# Editing a minibinder against a DUF433 protein

The target is a DUF433 domain-containing protein from an unclassified Pseudanabaena, and the sequence used here may be just one domain of it. The binding site is largely helical. Its C-terminal part offers tryptophan, phenylalanine and leucine side chains among many charged ones, while a second patch lies nearer the N-terminus.

Target sequence: MTAIQEKSDIIRTERGLTINGTRITLYDLMDYLHAGYPVKLIRNYFFYITDQQFNAAITYIENHRKEVESEYQLVLLESDANRHYWEEINKEKFAQLTKHSPKPENRKAWEKLQVWKARLATEA

Starting binder, an 88-residue minibinder: SRMEAVLDALFAEIDRLIPEKPPAKERIYSYLEIAFDELEYVLIFGPDNGESDEDAFINLIHSIAEELEREFGAEGMVEAVRRVDDAQ

Structure prediction before any mutation:
């Protein structure tokens, strides 16, 4: 076994370039690289995969940087476009939330949800 | 209640996810803003499809867990939330 095949360590799934045996994409790693994390630190965030799996992903990125970067940018662009689309078509629907109270039987769950929504607004 | 317990399970998993994925935090939060508005819609208006409010709410939470696991690599989230629901 003298060569690493894409199906051995890095495979292509419907989510794109993926570490075989995991749900981790190479674009997940690109998030850290673009944020300026050194590879040694990134390894710690992926402690639950093997060194072979992690190193294969890093090596693939280094050897195919233009391909992975291009796909990463498309992933970001599509995610952003989908978000804007969903925000626009649901704009009126969600605007009504502030004008209404939950049904009485749903109030306790609603109160818990409000606490978290407030956290999102302050922590974002 | 079942809704509260399963919601708490989702919140606990999100609290675990955020510090594990620092560079994805803004994307995760952006998704959650929409997801939580959808949850709130069910609690105020109910589902559009004849489901009970409780079933629709619970099903939506499971869908949120699935999406977080798929999109952001939240390993184990779906099972953790399912386990709490199954215990109800």

All structures and changes in binding described here are predicted by computation, and none has been measured.

The binder's first helix lies against target Lys112 and Trp116. Its second runs from target Tyr32 past Leu120 and Leu113 to the loop around His100, and its third reaches target Lys103 and Arg15. Each design is built from, and compared with, the best so far, called the incumbent.

## D15E

Binder Asp15, in the first helix, rests on target Trp116 and forms a salt bridge with Arg119. What does a longer acid do here?

The design ranks about the same, and the edit is dropped. Glu15 makes the same contacts, so either length apparently reaches the arginine.

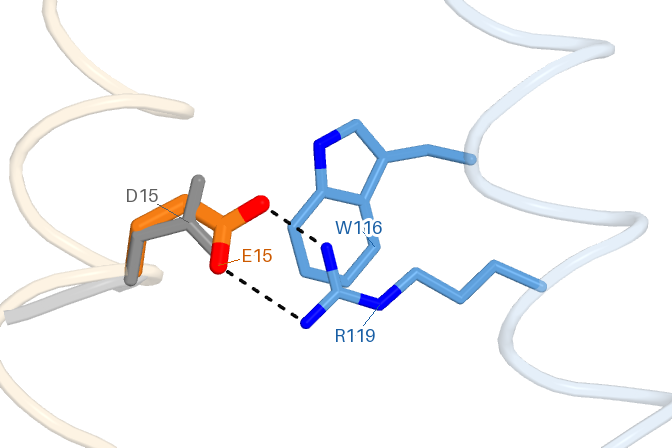
D15E beside target Trp116 and Arg119, with the old side chain gray, the new one orange and target residues blue. Throughout, dashed lines are the polar contacts of just the one model drawn; the text follows the consensus of the predictions, so the two can differ.

## P23Y and L43Q

In the binder's second helix, Pro23 sits against target Asp31, Tyr32 and Tyr37. Leu43 packs against target Asn106, Ala109 and Trp110, and makes backbone hydrogen bonds to Lys103 and Asn106. Can these spots take a large ring and a polar amide?

This design ranks far worse, and no reliable bound arrangement emerges, so there are no new contacts to read. Tyrosine may crowd its site, or glutamine may suit its greasy surroundings poorly.

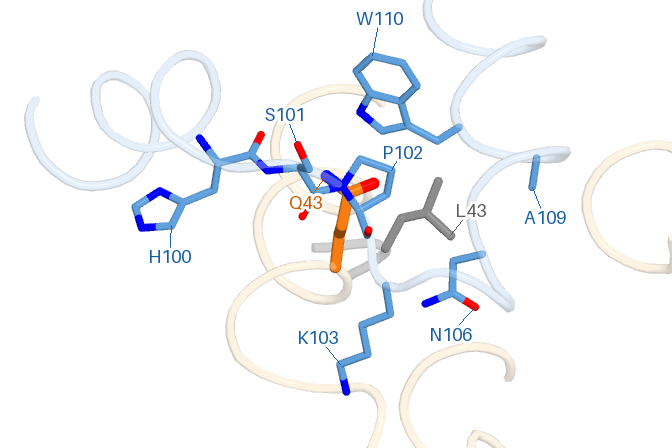
L43Q laid onto the earlier design's pose, with target Asn106, Ala109, Trp110 and the His100 to Lys103 loop.

## Y31F and F45P

Binder Tyr31 has no consistent contact with the target, while Phe45 ends the second helix against target Gln96 and His100. What follows from removing a hydroxyl from one and swapping the other for proline?

The ranking holds level, and neither edit is kept. Phe31 remains uninvolved, and Pro45 meets target Lys103 instead. An aromatic ring at position 45 seems dispensable.

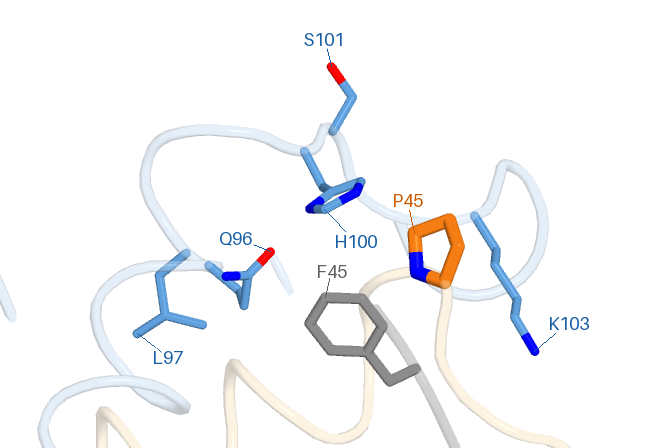
F45P with target Gln96, Leu97, His100, Ser101 and Lys103.

## F36L and Y41V

Binder Phe36 lies among target Leu113, Trp116, Lys117 and Leu120, and Tyr41 covers target Lys93 and Leu97. How do smaller aliphatic side chains compare?

They rank about equally, so the incumbent stays. Leu36 loses only target Leu120, while Val41 keeps both partners and adds Phe94. Both remain hydrophobic, which may be enough.

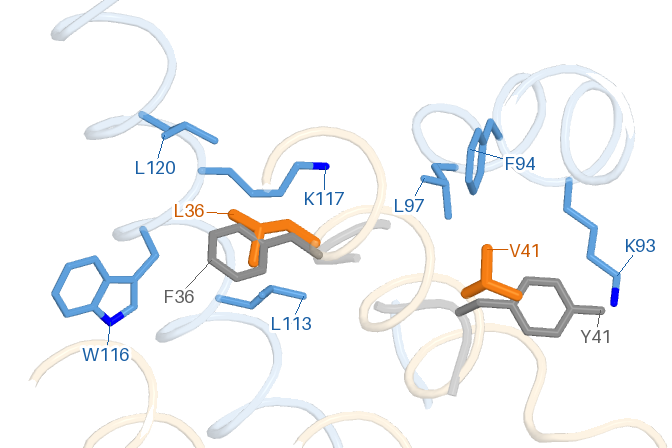
F36L and Y41V with target Lys93, Phe94, Leu97, Leu113, Trp116, Lys117 and Leu120.

## D15E and E38M

The edit to binder Asp15, which contacts target Trp116 and Arg119, now comes with one to Glu38, which lies on target Phe94. What does the pair do?

It outperforms the starting design in silico and becomes the incumbent. Glu15 and Met38 keep their predecessors' partners, and binder Lys25 gains a salt bridge to target Glu123. Methionine plausibly suits a phenyl ring better than an acid does. D15E alone made no difference, which points to Met38 or the combination, though E38M is not tested separately.

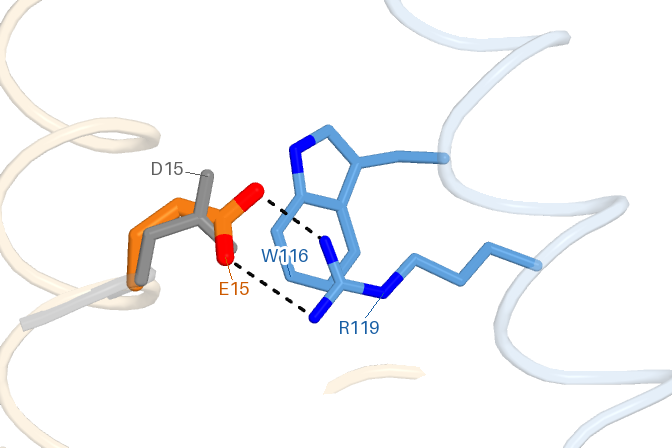
D15E with target Trp116 and Arg119.

## L32R and E71L

Binder Leu32 packs against target Leu120, and Glu71, in the third helix, hydrogen-bonds to target Ser79. What if the first gains a charge and the second loses one?

The result ranks worse. Arg32 stays on target Leu120 and adds a salt bridge to Glu123, but Leu71 gives up the hydrogen bond and only grazes Asn82. The new bridge apparently cannot offset losing the leucine, the hydrogen bond or both.

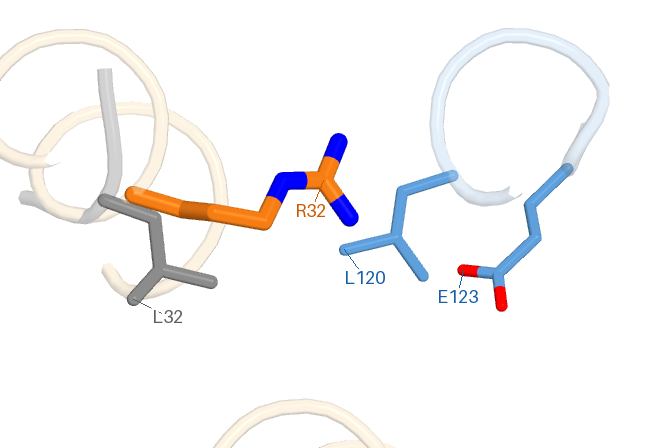
L32R with target Leu120 and Glu123.

## L32E and V42M

Here binder Leu32, on target Leu120, becomes an acid, while Val42, which just brushes target Asn106, grows into methionine. How does this combination fare?

It underperforms by a wide margin in silico. Glu32 and Met42 keep the same neighbours, so their contacts do not explain the size of the drop. A carboxylate against leucine and near target Glu123 could be costly, as could extra bulk at position 42.

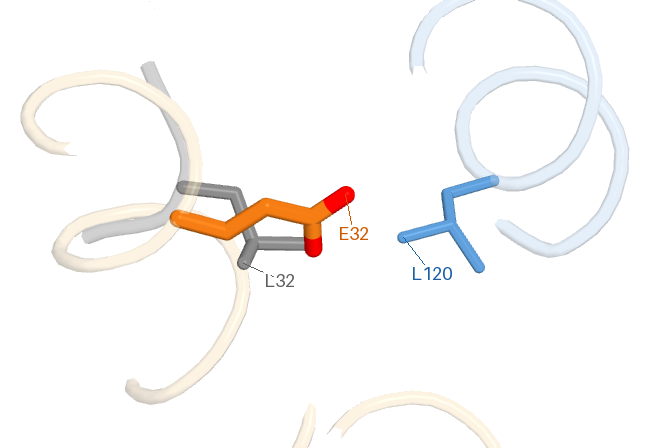
L32E with target Leu120.

## L32H and E40M

Binder Leu32 leaves its contact with target Leu120 to histidine. Glu40 packs against target Leu97 and Trp110, hydrogen-bonds to Trp110 and Gln114, and pairs with Lys117. Can histidine and methionine do these jobs?

The design ranks below the incumbent. His32 hardly reaches target Leu120, and Met40 lies against Leu97 and Leu113 with none of the polar bonds. Losing that network is a likely cost, though the poorer packing at position 32 may contribute.

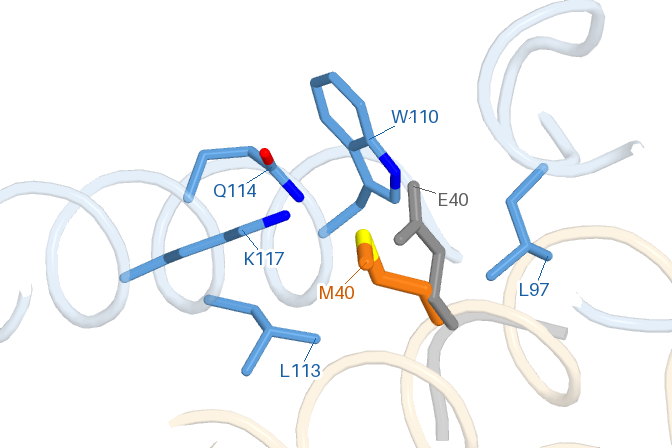
E40M with target Leu97, Trp110, Leu113, Gln114 and Lys117.

## I14L and M38R

Binder Ile14 touches target Trp116, and Met38 touches target Phe94. What happens with an isomer at the first position and a positive charge at the second?

In silico, the pair underperforms. Both new residues keep those contacts, although the bridge from binder Lys25 to target Glu123 disappears. The phenyl ring may prefer an uncharged neighbour, but I14L could also be responsible.

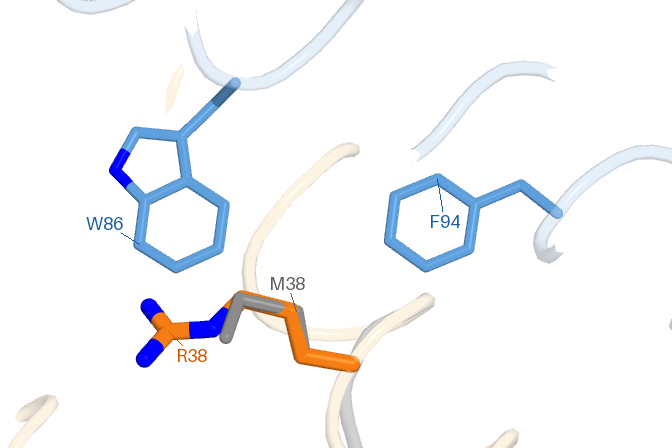
M38R with target Trp86 and Phe94.

## L43I and D53E

Binder Leu43 nestles by target Asn106, Ala109 and Trp110. Asp53, in the third helix, pairs with target Lys103 and hydrogen-bonds to Asn106, close to the like charge of Glu105. Do two conservative edits matter?

The ranking is essentially unchanged, and both are set aside. Ile43 loses target Ala109 and the backbone bond to Lys103, while Glu53 keeps its bonds and clears Glu105. A small loss and a small gain may cancel.

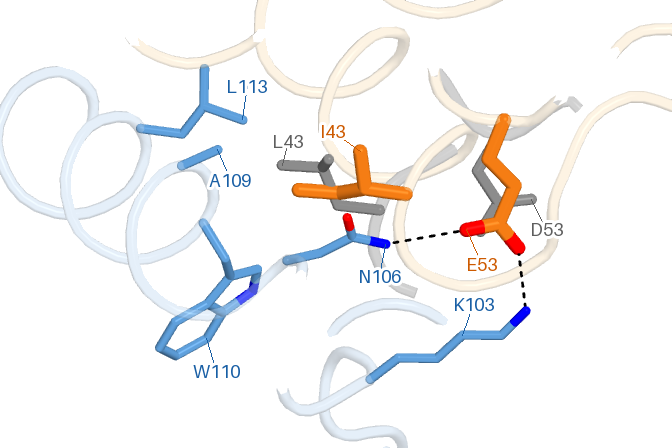
L43I and D53E with target Lys103, Asn106, Ala109, Trp110 and Leu113.

## P23G and L43F

Binder Pro23 rests on target Asp31, Tyr32 and Tyr37, and Leu43 on target Asn106, Ala109 and Trp110. What comes of shrinking one and enlarging the other?

The design ranks worse. Gly23 only skims its patch. Phe43 keeps the leucine's contacts and adds target Leu113, but binder Asp53 loses its hydrogen bond to Asn106. Either the missing proline ring or the added bulk could account for the decline.

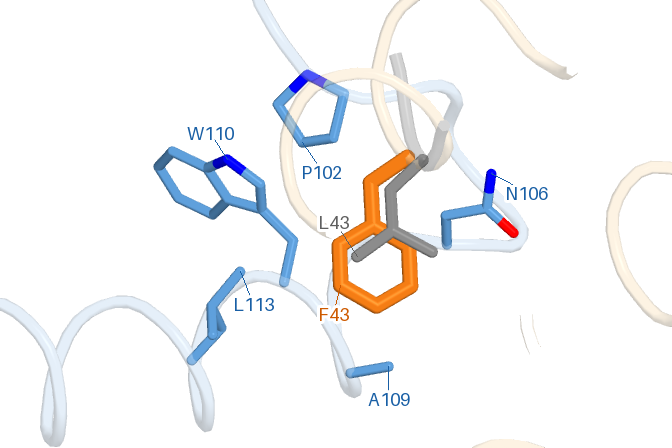
L43F with target Pro102, Asn106, Ala109, Trp110 and Leu113.

## E20D and Y29F

Binder Glu20 makes a backbone hydrogen bond with target Tyr32. Tyr29 lies on target Leu120 and Glu123 and hydrogen-bonds to the latter. What does trimming each side chain do?

This version underperforms in silico. Asp20 loses its bond and merely brushes target Tyr45, while Phe29 packs as before but has no hydroxyl to offer Glu123. One or both missing hydrogen bonds probably matter.

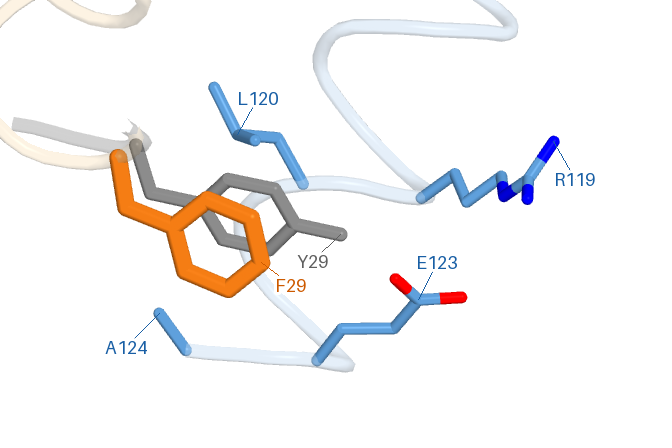
Y29F with target Arg119, Leu120, Glu123 and Ala124.

## G73S

Binder Gly73, in the loop after the third helix, makes only faint contact with target Arg15. What does a small polar side chain do there?

The edit ranks better and joins D15E and E38M in the incumbent. Ser73 hydrogen-bonds to target Arg15, Asp28 and the backbone of Arg23. A hydroxyl can both donate and accept hydrogen bonds, which likely suits this polar corner.

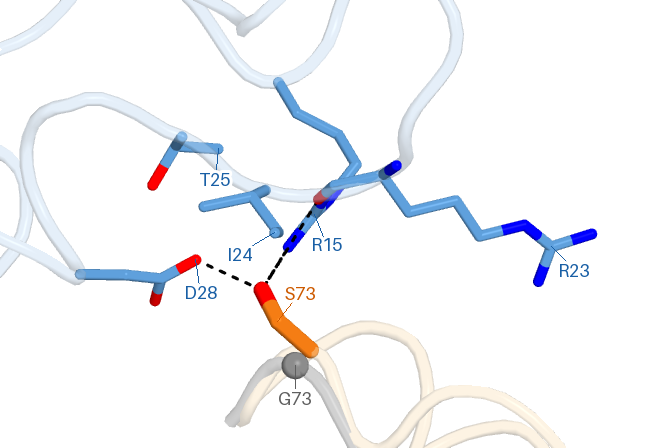
G73S with target Arg15, Arg23, Ile24, Thr25 and Asp28.

## P23A

Binder Pro23, against target Asp31, Tyr32 and Tyr37, is now edited alone. Can alanine stand in for it?

Alanine ranks worse. It still meets target Asp31 and Tyr32 but not Tyr37. Proline probably supplies both a compact packing surface and a rigid start to the helix, which would also fit the results with glycine and tyrosine.

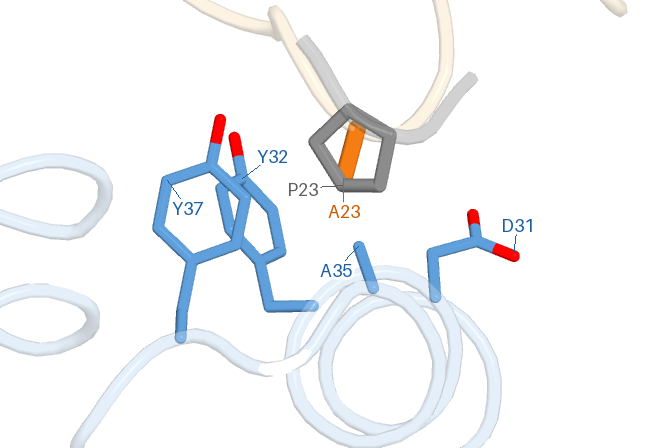
P23A with target Asp31, Tyr32, Ala35 and Tyr37.

## F11K and Y41W

Binder Phe11 packs against target Lys112, Leu113 and Trp116, and Tyr41 against target Lys93 and Leu97. How do lysine and tryptophan fare in their places?

Together they rank below the incumbent. Trp41 keeps both contacts, whereas Lys11 retains only target Trp116 and brings its charge near Arg119. Lost packing and repulsion are plausible causes, although the larger ring at position 41 cannot be cleared.

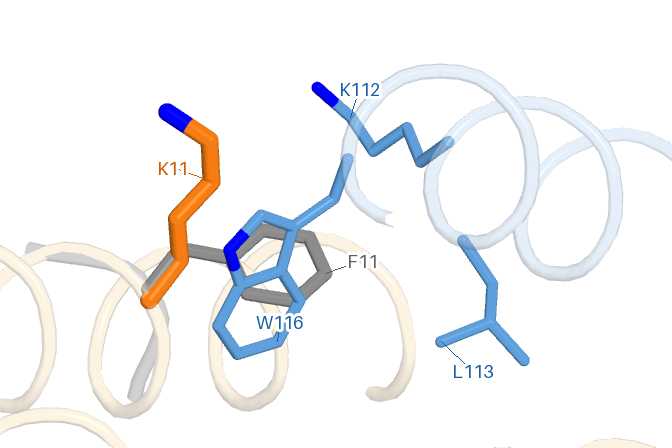
F11K with target Lys112, Leu113 and Trp116.

## Y29D and I44V

Binder Tyr29 packs against target Leu120 and hydrogen-bonds to Glu123, while Ile44 sits against target Leu97, His100, Ser101 and Pro102. What is the effect of smaller residues at both?

The design underperforms in silico. Val44 preserves its contacts, but Asp29 keeps only target Leu120. As with Phe29, the bond to Glu123 is gone, suggesting that it matters, though both designs carry a second edit.

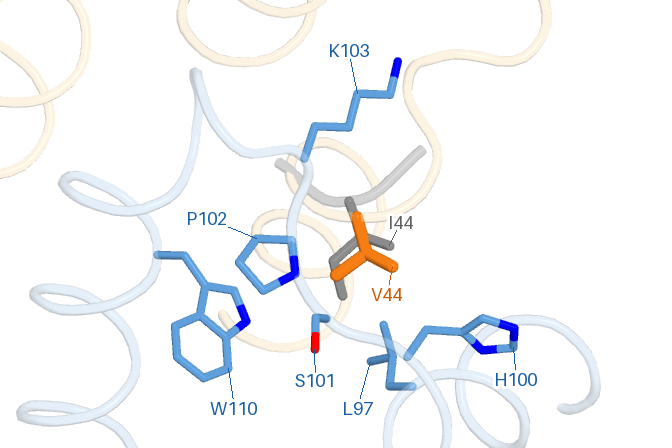
I44V with target Leu97, His100, Ser101, Pro102, Lys103 and Trp110.

## F36Y and E75S

Binder Phe36 contacts target Leu113, Trp116, Lys117 and Leu120, and the loop residue Glu75 now just grazes target Arg23. Does putting a hydroxyl at each position change anything?

The design ranks about level with the incumbent, which stays. Tyr36 and Ser75 repeat the old contacts. As with leucine, position 36 seems tolerant provided it offers a sizeable hydrophobic surface.

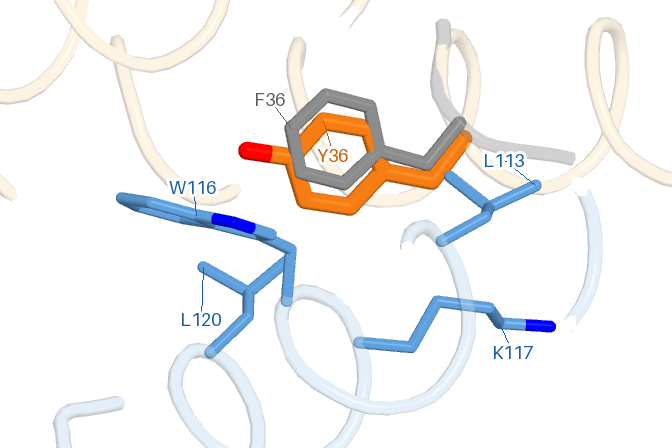
F36Y with target Leu113, Trp116, Lys117 and Leu120.

## L7D and L32I

Binder Leu7, in the first helix, packs against target Ala109 and Lys112, and Leu32 against target Leu120. How do an acid and an isomer serve?

They rank worse. Ile32 holds its contact, but Asp7 only brushes target Lys112, Leu113 and Trp116 and forms no salt bridge. Binder Phe11 and Ile14 also lose contacts. An acid probably suits this nonpolar stretch poorly, although isoleucine's different shape may count too.

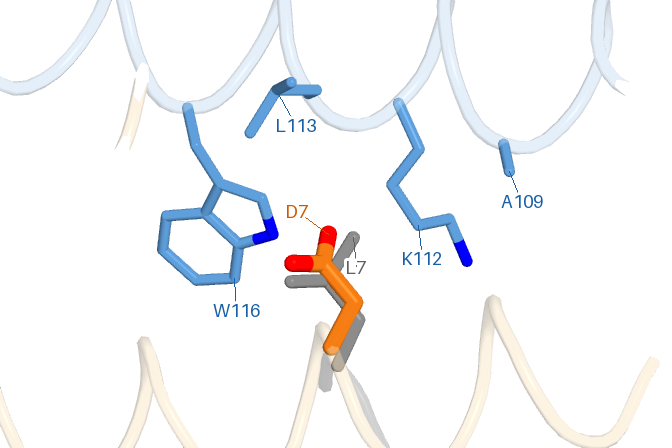
L7D with target Ala109, Lys112, Leu113 and Trp116.

## E33K and E67Q

Binder Glu33, in the second helix, scarcely reaches target Leu120, and Glu67, in the third, has no lasting target contact. What happens when one charge is reversed and the other removed?

The design outperforms the incumbent in silico, and both edits are kept. Lys33 packs against target Leu120, presumably through its hydrocarbon stem, while Gln67 still makes no consistent contact. That packing or the binder's reduced negative charge may help, and neither edit can be credited alone.

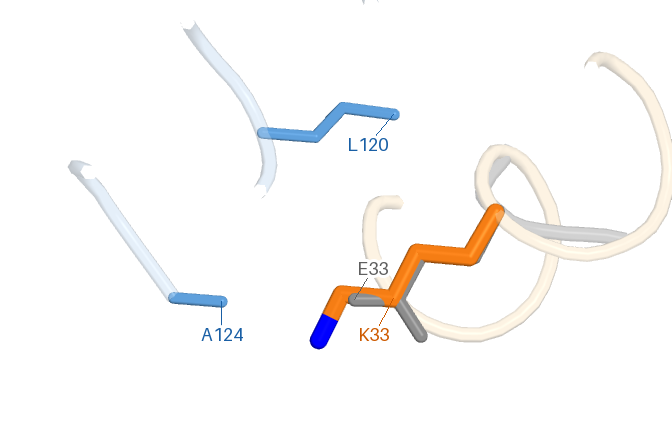
E33K with target Leu120 and Ala124.

## What this target wants

The best design carries D15E, E33K, E38M, E67Q and G73S. It ranks far better than the start, and its interface is predicted with confidence.

Final binder sequence: SRMEAVLDALFAEIERLIPEKPPAKERIYSYLKIAFDMLEYVLIFGPDNGESDEDAFINLIHSIAEQLEREFSAEGMVEAVRRVDDAQ

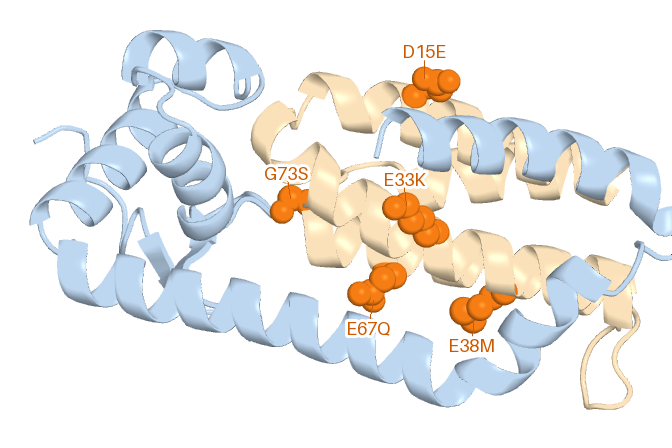
The whole final complex, with the target pale blue, the binder pale orange and side chains that differ from the start as orange spheres.

The predictions favor a hydrophobic face along target Ala109, Leu113, Trp116 and Leu120, supplied by binder Leu7, Phe11, Leu32, Phe36 and Leu43, with Met38 on target Phe94. Positions 36, 41 and 45 appear to allow some variety.

Around that face, they favor well-placed polar groups: binder Glu40 by target Trp110, Gln114 and Lys117, Tyr29 by target Glu123, and acids at 15 and 53 facing target Arg119 and Lys103. Lys33 and Gln67 are favored as a pair. The clearest evidence, from single edits, supports binder Pro23 against target Tyr32 and Ser73 between target Arg15 and Asp28.

The predictions argue against replacing Pro23, removing the hydrogen bonds at 29 and 40, or putting charges at 7, 11, 32 and 38. Every substitute for Leu32, even isoleucine, appears in a design that ranks worse. Apart from Pro23, these cautions rest on paired edits and are less certain.